Scientist: The target is the response regulator DrrA from Actinomycetota: MARLLIIEDEAELLHALEQLFVHDGHDVLTAIDGEQGLRRFREGRVDLVVVDILLPKLDGFAVCKAIRRGSDVPIIVTTALDDEGHQLQGFSLLADDYVTKPYSLSVMRERVRAVLRRCATRSDAAASHAIEPTTAGGPAGGAPIAASAAECGPGTAARGLLGFGDIIVDTEAHEVLLRGDVVALTRTEFDIIRLLAEHPRRVFTRDALARQVWGYADDCGNKAINIHVMNLRRKLGADSVDTVRGVGYRAGTRHG

The starting minibinder is: SASREEIREMAQEVLEEFLEFREYLYERYGPYLPSRYRRYSEEEREELLEILMEFFEDEFNADQ

Structure prediction before any mutation:
């Protein structure tokens, strides 16, 4: 069970979403505009926000910017705007996922479930090691800081540190460091960079990234991967993620 | 905790970015935007700033 905030000015859609997630056993807060949305957010801890970009008064952009000043809560943005490339360059700093209208309720349900599943898994990560499978050649040759990352031994990555280039992913703390400084990432950004760091030689297609991050792949999710990679590069450096033309993405292999 | 000046600066920054985004939408999508996306009067902009300031006061200064 989680507490969801849904901000949507179309009353019939808002009601349908409310009924869907209440039926799924969630506590649902609703808002019909950005002012009400921010007020609801202040009234208690919110585990996930679903917000429409096109809202009266403060729109979804303003809501996301305001929330992000003090919170890394997962945000799913919905939009009727069909040119995602241009307007999304600025918005990828604000949201974990983008869903284009019109969408089916089943698509939104699965996006919300995927995000909440990742949150629950991270909450339990310190208690279980079974969820950190490394396929092969674990992260080695990082900065001269973590002894476990530098040892390259057959043992597990002690303390759950994965390194490449100037980047260290702390899987136990759910933090990413760039040259020793913690960098704030959204939950989706963290999951992507963790996956790349876990398999530093693997090239992930967008489909493969979406399947591992959300548990499924479709056109909307695949486009959202590009946005999150763009955000990762902005936050961690242009060389943090490599594009392999015609194939996908991998951990940055360039050294500085 | 945040000072009142820091709260105002955060709110003003969000407001300015929001208004810049609205101008981008008007230029890019103009006739296709819902009619509720009309430009804000100066009075309306002040009201929006107050909303943002109240939110940030609550987020960063829960006691007040």
């Amino acid at each position: 069970m989680a507490r969801l905030l849904i901000i949507e000015d179309e009353a019939e859609l808002l009601h349908a979403l409310e009924q869907l997630f209440v039926h799924d056993g969630h506590d649902v807060l609703t808002a019909i505009d950005g002012e009400q949305g921010l007020r609801r957010f202040r009234e208690g801890r919110v585990d996930l926000v679903v917000v429409d970009i096109l809202l009266p008064k403060l729109d979804g952009f303003a809501v996301c910017k305001a929330i992000r000043r003090g919170s890394d809560v997962p945000i799913i943005v919905t939009t009727a705007l069909d040119d995602e490339g241009h307007q999304l360059q600025g918005f990828s700093l604000l949201a974990d996922d983008y869903v284009t209208k019109p969408y089916s309720l089943s698509v939104m349900r699965e996006r919300v479930r995927a995000v909440l599943r990742r949150c629950a898994t991270r909450s339990d990560a310190a208690a279980s090691h079974a969820i950190e499978p490394t396929t092969a050649g674990g992260p080695a040759g990082g900065a001269p800081i973590a002894a476990s990352a530098a040892e390259c031994g057959p043992g597990t990555a002690a303390r759950g540190l994965l390194g490449f280039g100037d980047i260290i992913v702390d899987t136990e703390a759910h933090e990413v460091l760039l040259r020793g400084d913690v960098v704030a990432l959204t939950r989706t950004e963290f999951d992507i960079i963790r996956l790349l760091a876990e398999h530093p030689r693997r090239v992930f297609t967008r489909d493969a990234l979406a399947r591992q991050v959300w548990g499924y792949a479709d056109d909307c999710g695949n486009k959202a991967i590009n946005i999150h990679v763009m955000n990762l590069r902005r936050k961690l450096g242009a060389d943090s993620v490599d594009t392999v033309r015609g194939v996908g993405y991998r951990a940055g292999t360039r050294h500085g | 905790s945040a000072s009142r000046e820091e709260i105002r600066e955060m709110a003003q920054e969000v407001l300015e970015e929001f208004l810049e985004f609205r101008e981008y939408l008007y230029e890019r999508y103009g006739p296709y935007l819902p009619s509720r996306y009309r430009r804000y009067s100066e009075e309306e902009r002040e009201e929006l700033l107050e909303i943002l300031m109240e939110f940030f006061e609550d987020e960063f200064n829960a006691d007040q």

All structures and outcomes here come from computation, not experiment.

What happens with leucine in place of the binder's Glu13, phenylalanine in place of Leu25, methionine in place of Tyr37 and isoleucine in place of Leu52?

Colleague: Predicted affinity falls sharply, and no reliable pose emerges. Losing Glu13's salt bridge to target Arg69 and Tyr37's hydrogen bonds to the target backbone may contribute.

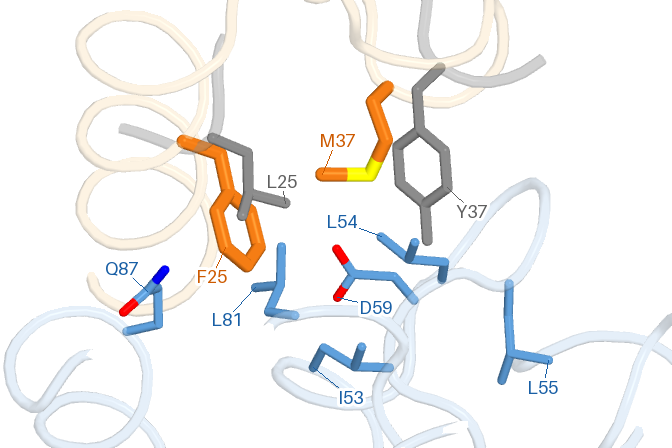
Methionine replacing Tyr37 and phenylalanine replacing Leu25 near target Leu54 and Leu81, with old side chains gray, new ones orange and target residues blue. In every panel, a dashed line is a polar contact in that particular model; a bond that most other predictions lack is treated as absent in the text.

Scientist: And isoleucine in place of Glu13, glutamate in place of Arg22, isoleucine in place of Leu48 and tyrosine in place of Phe56?

Colleague: That is far inferior by the score, with its placement uncertain. Glu13 and Phe56 both meet target Arg69 originally, so disturbing that patch is one possible cause.

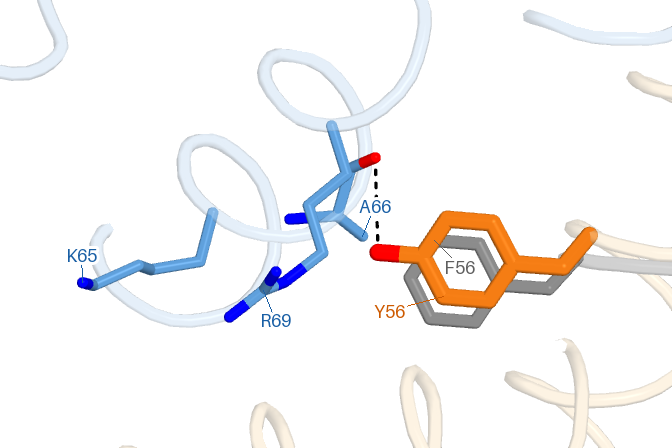
Tyrosine replacing Phe56, near target Ala66 and Arg69.

Scientist: What about lysine in place of Tyr29, methionine in place of Phe55 and valine in place of Phe56?

Colleague: These edits are expected to hurt badly, leaving no dependable pose. They remove rings that rest against target Leu81, Phe41 and Ala66, respectively, probably sacrificing hydrophobic packing.

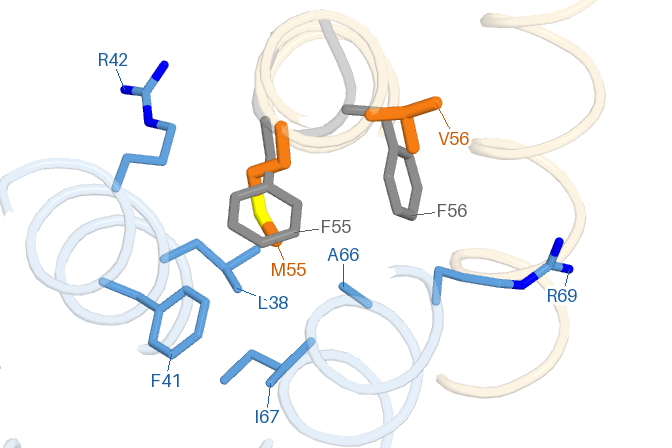
Methionine replacing Phe55 and valine replacing Phe56, overlaid on the earlier pose near target Phe41 and Ala66.

Scientist: Lysine in place of both Glu13 and Phe56, with asparagine in place of Phe18?

Colleague: Predicted affinity falls steeply, so the starting design remains the reference. The pose is unresolved, but the lysines could repel target Arg69, and polar asparagine may poorly suit target Leu58 and Ala62.

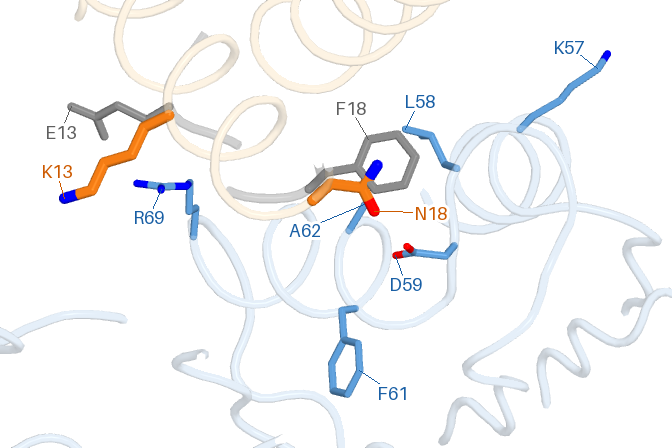
Asparagine replacing Phe18 and lysine replacing Glu13, near target Leu58 and Arg69.

Scientist: Glutamine in place of both Tyr37 and Asp58, with methionine in place of Glu59?

Colleague: This step is superior by the score and becomes the reference. Glu59 only grazes the target, whereas Met59 packs against its Ile67 and Gly70. Gln58 trades a salt bridge with target Arg42 for a backbone hydrogen bond, and Gln37 has no steady contact. The added packing may outweigh the losses, though no edit is isolated.

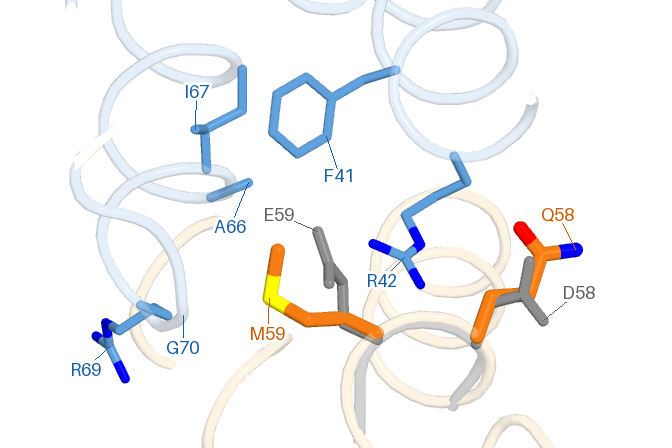
Methionine replacing Glu59 and glutamine replacing Asp58, near target Arg42, Ile67 and Gly70.

Scientist: How about phenylalanine in place of Met10, and glutamine in place of both Glu13 and Phe18?

Colleague: Together they are predicted to be harmful. Phe10 leans on target Arg69, but position 13's salt bridge there becomes a hydrogen bond. Gln18 adds hydrogen bonds to the target backbone, which may not repay the cost of burying an amide.

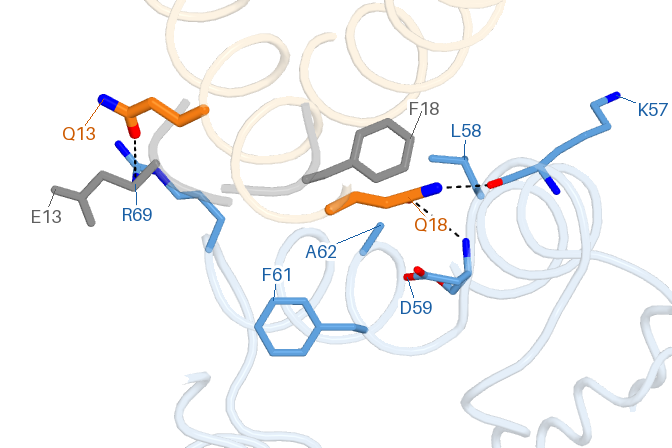
Glutamines replacing Phe18 and Glu13, near target Lys57, Asp59 and Arg69.

Scientist: And methionine in place of Phe18 alone?

Colleague: Predicted affinity rises, and the edit is kept. Met18 touches the same target residues, Leu58, Asp59 and Ala62, while binder Tyr40 and Leu48 regain packing against target Lys57. A flexible hydrophobic chain may fit here more easily than a ring.

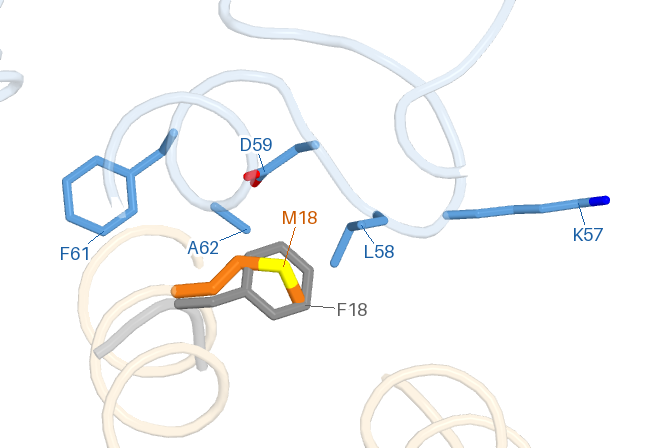
Methionine replacing Phe18, near target Leu58, Asp59 and Ala62.

Scientist: What about leucine in place of both Tyr26 and Tyr40, proline in place of Ser35 and tyrosine in place of Gln37?

Colleague: The set is expected to help and joins the reference. Where Gln37 only brushes target Leu54, Tyr37 packs against it and hydrogen-bonds to target Asp59. Binder Phe21, Arg22 and Leu33 gain contacts too, although Leu40 largely lets go of target Lys57. Positions 26 and 35 make no steady contact but could affect the binder's shape, so credit cannot be assigned.

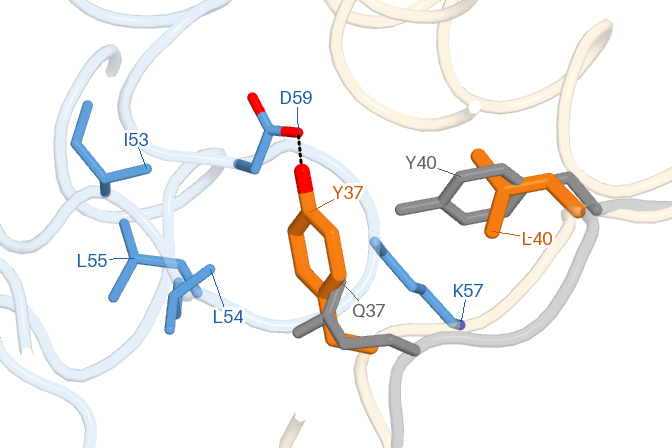
Tyrosine replacing Gln37 and leucine replacing Tyr40, near target Leu54, Lys57 and Asp59.

Scientist: Tryptophan in place of Phe55?

Colleague: It is inferior by the score. Tryptophan keeps phenylalanine's partners and adds a hydrogen bond to the backbone of target Ala66, but binder Tyr24 and Phe60 lose their packing against target Phe91 and Gly70, respectively. The larger ring may nudge the binder outward.

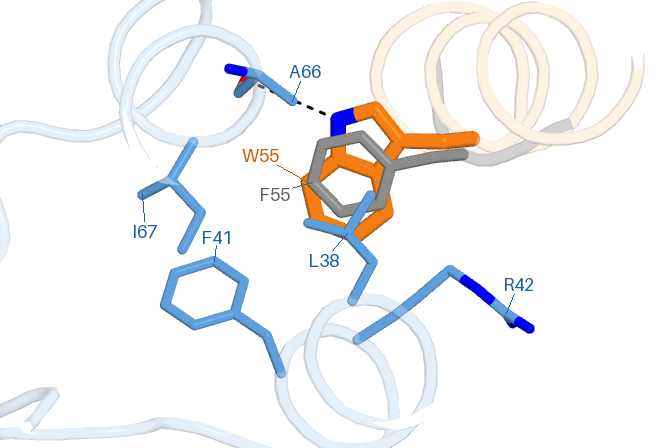
Tryptophan replacing Phe55, near target Leu38, Phe41 and Ala66.

Scientist: What does histidine in place of Arg22 do?

Colleague: Predicted affinity falls. Arginine forms a salt bridge with target Asp59 and hydrogen-bonds to the backbone of target Lys57. Histidine, shorter and mostly neutral, hardly reaches Asp59, which likely explains the drop.

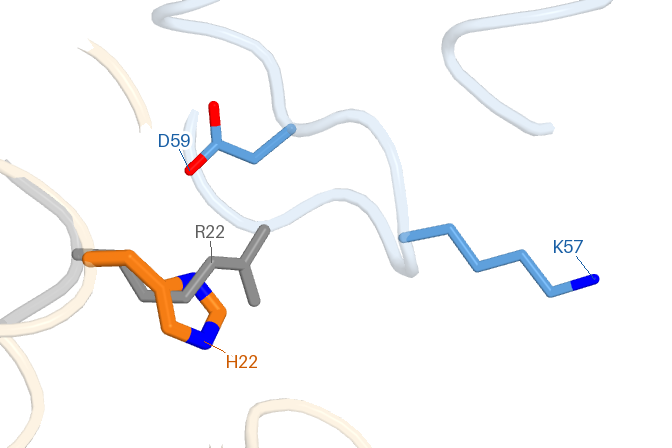
Histidine replacing Arg22, near target Lys57 and Asp59.

Scientist: And tyrosine in place of Ile51?

Colleague: That is expected to hurt. Tyrosine retains the packing against target Glu35 and adds hydrogen bonds to its backbone and to target Arg39, so the contacts don't explain this result.

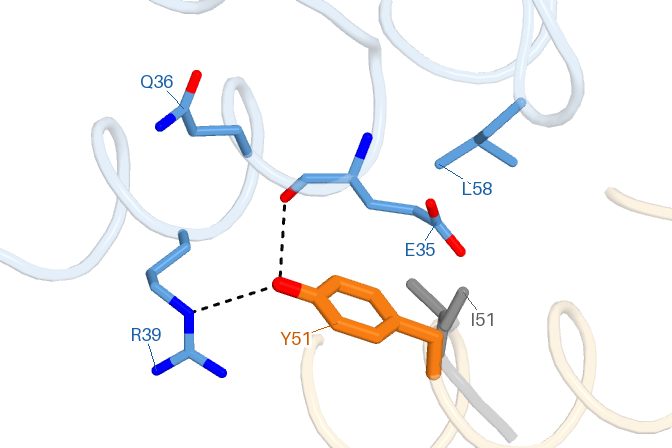
Tyrosine replacing Ile51, near target Glu35 and Arg39.

Scientist: Alanine in place of Leu33, methionine in place of Arg36 and asparagine in place of Phe55?

Colleague: This step is predicted to be very harmful and yields no trustworthy pose. Asparagine probably cannot fill Phe55's largely hydrophobic pocket, though the other edits also alter residues that rest on target Leu54 and Pro56.

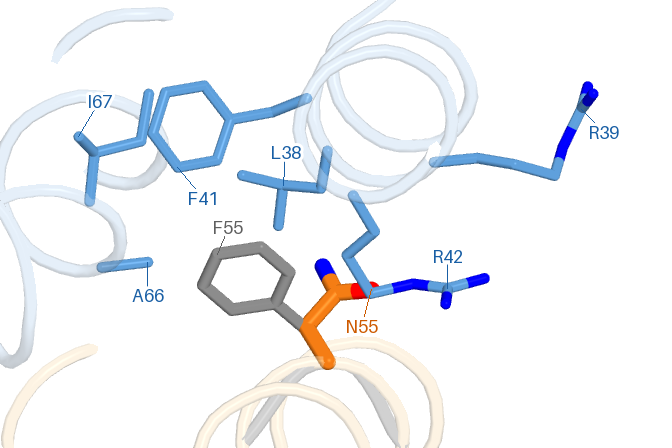
Asparagine replacing Phe55, overlaid on the earlier pose near target Leu38, Phe41 and Ile67.

Scientist: How does phenylalanine in place of Pro34 fare?

Colleague: By the score it is far inferior. Proline sits against target Leu54, while phenylalanine finds no steady partner. The pose shifts, and binder Glu17, Arg22 and Tyr24 lose contacts. Proline's rigidity may hold the loop in a useful shape.

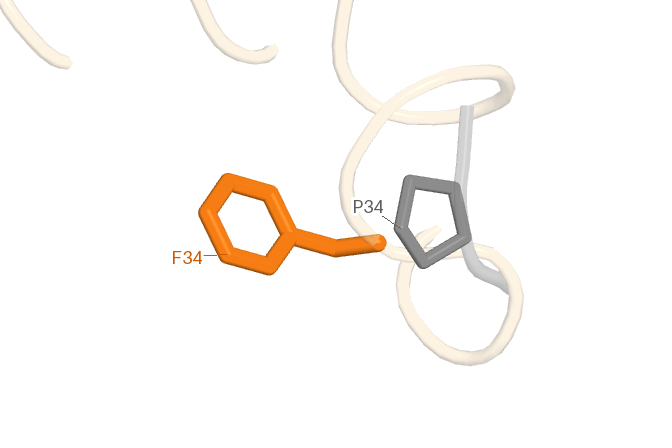
Phenylalanine replacing Pro34, with the old binder overlaid on the new pose and no target residue near enough to draw.

Scientist: Glutamate in place of Gln58?

Colleague: Predicted affinity is about unchanged, so the reference keeps glutamine. Both pack against target Arg42, and glutamate adds a salt bridge, whose benefit may be offset by the cost of shedding water.

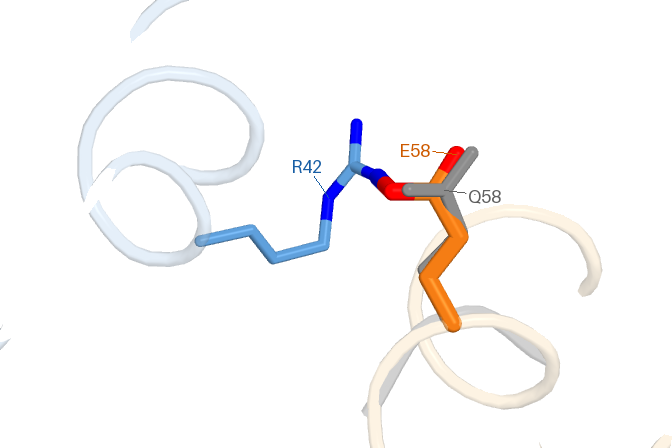
Glutamate replacing Gln58, near target Arg42.

Scientist: What about tyrosine in place of Phe21, aspartate in place of Glu47 and isoleucine in place of Leu52?

Colleague: The combination is expected to hurt. Tyr21 keeps target Phe61 and Phe91 but loses Ile53 and Leu88, perhaps because its hydroxyl suits that nonpolar patch poorly. The shorter Asp47 loses the salt bridge to target Lys57, while Ile52 still meets target Leu58. Any of these edits could contribute.

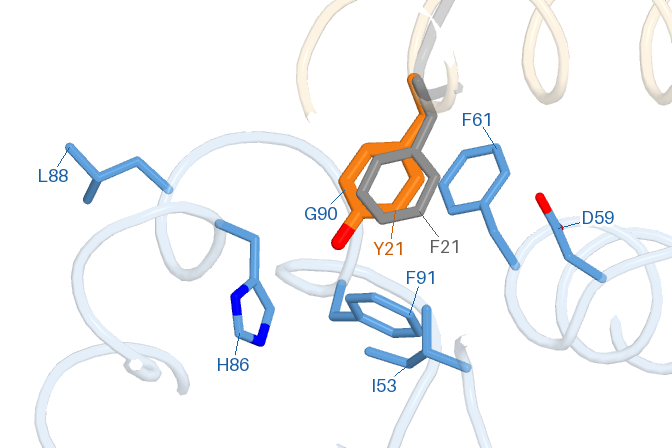
Tyrosine replacing Phe21, near target Ile53, Phe61, Leu88 and Phe91.

Scientist: And asparagine in place of Glu13, alanine in place of Val14, arginine in place of Met18 and tyrosine in place of Arg22?

Colleague: Predicted affinity falls a long way, with no credible pose. The edits remove salt-bridge partners for target Arg69 and Asp59, trim the side chain facing target Lys65 and put a charge where methionine meets target Leu58, all plausible costs.

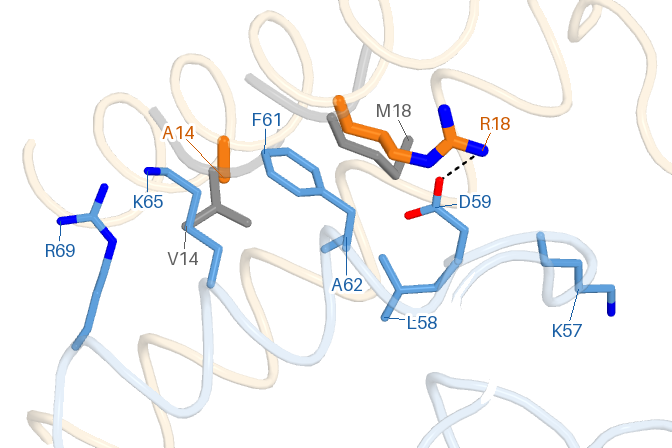
Arginine replacing Met18 and alanine replacing Val14, near target Leu58, Ala62 and Lys65.

Scientist: Which design comes out best?

Colleague: The reference with Met18, Leu26, Pro35, Leu40, Gln58 and Met59, and with Tyr37 restored, is far superior to the start by the score, and its predicted interface is confident: SASREEIREMAQEVLEEMLEFREYLLERYGPYLPPRYRRLSEEEREELLEILMEFFEQMFNADQ

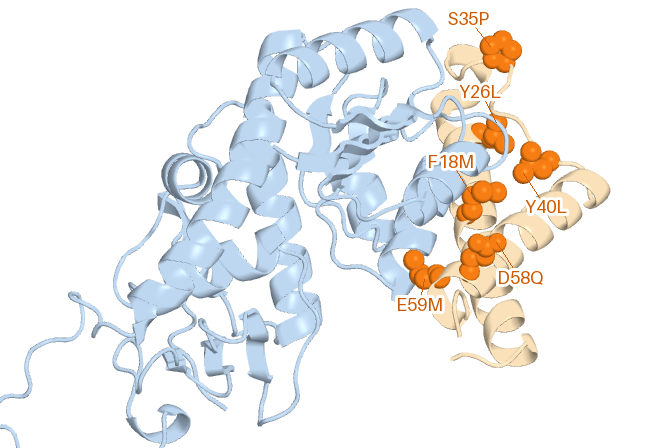
The final complex, with the target pale blue, the binder pale orange and side chains that differ from the start as orange spheres.

Scientist: So what does this target want from a binder?

Colleague: The predictions favor well-fitted hydrophobic side chains: Phe55 among target Leu38, Phe41 and Ile67, flexible Met18 against target Leu58 and Ala62, and probably Phe21 against target Phe61 and Phe91. They also favor Pro34 in the binder's loop and Arg22 opposite target Asp59. Glu13 and Phe56 by target Arg69, Tyr37 by target Leu54 and Met59 by target Gly70 have support only from combined edits, while position 58 accepts glutamine or glutamate. The predictions argue against bulkier residues at binder positions 34, 51 and 55 and, less directly, polar ones at 18 and 55. An extra hydrogen bond or salt bridge does not by itself ensure higher predicted affinity.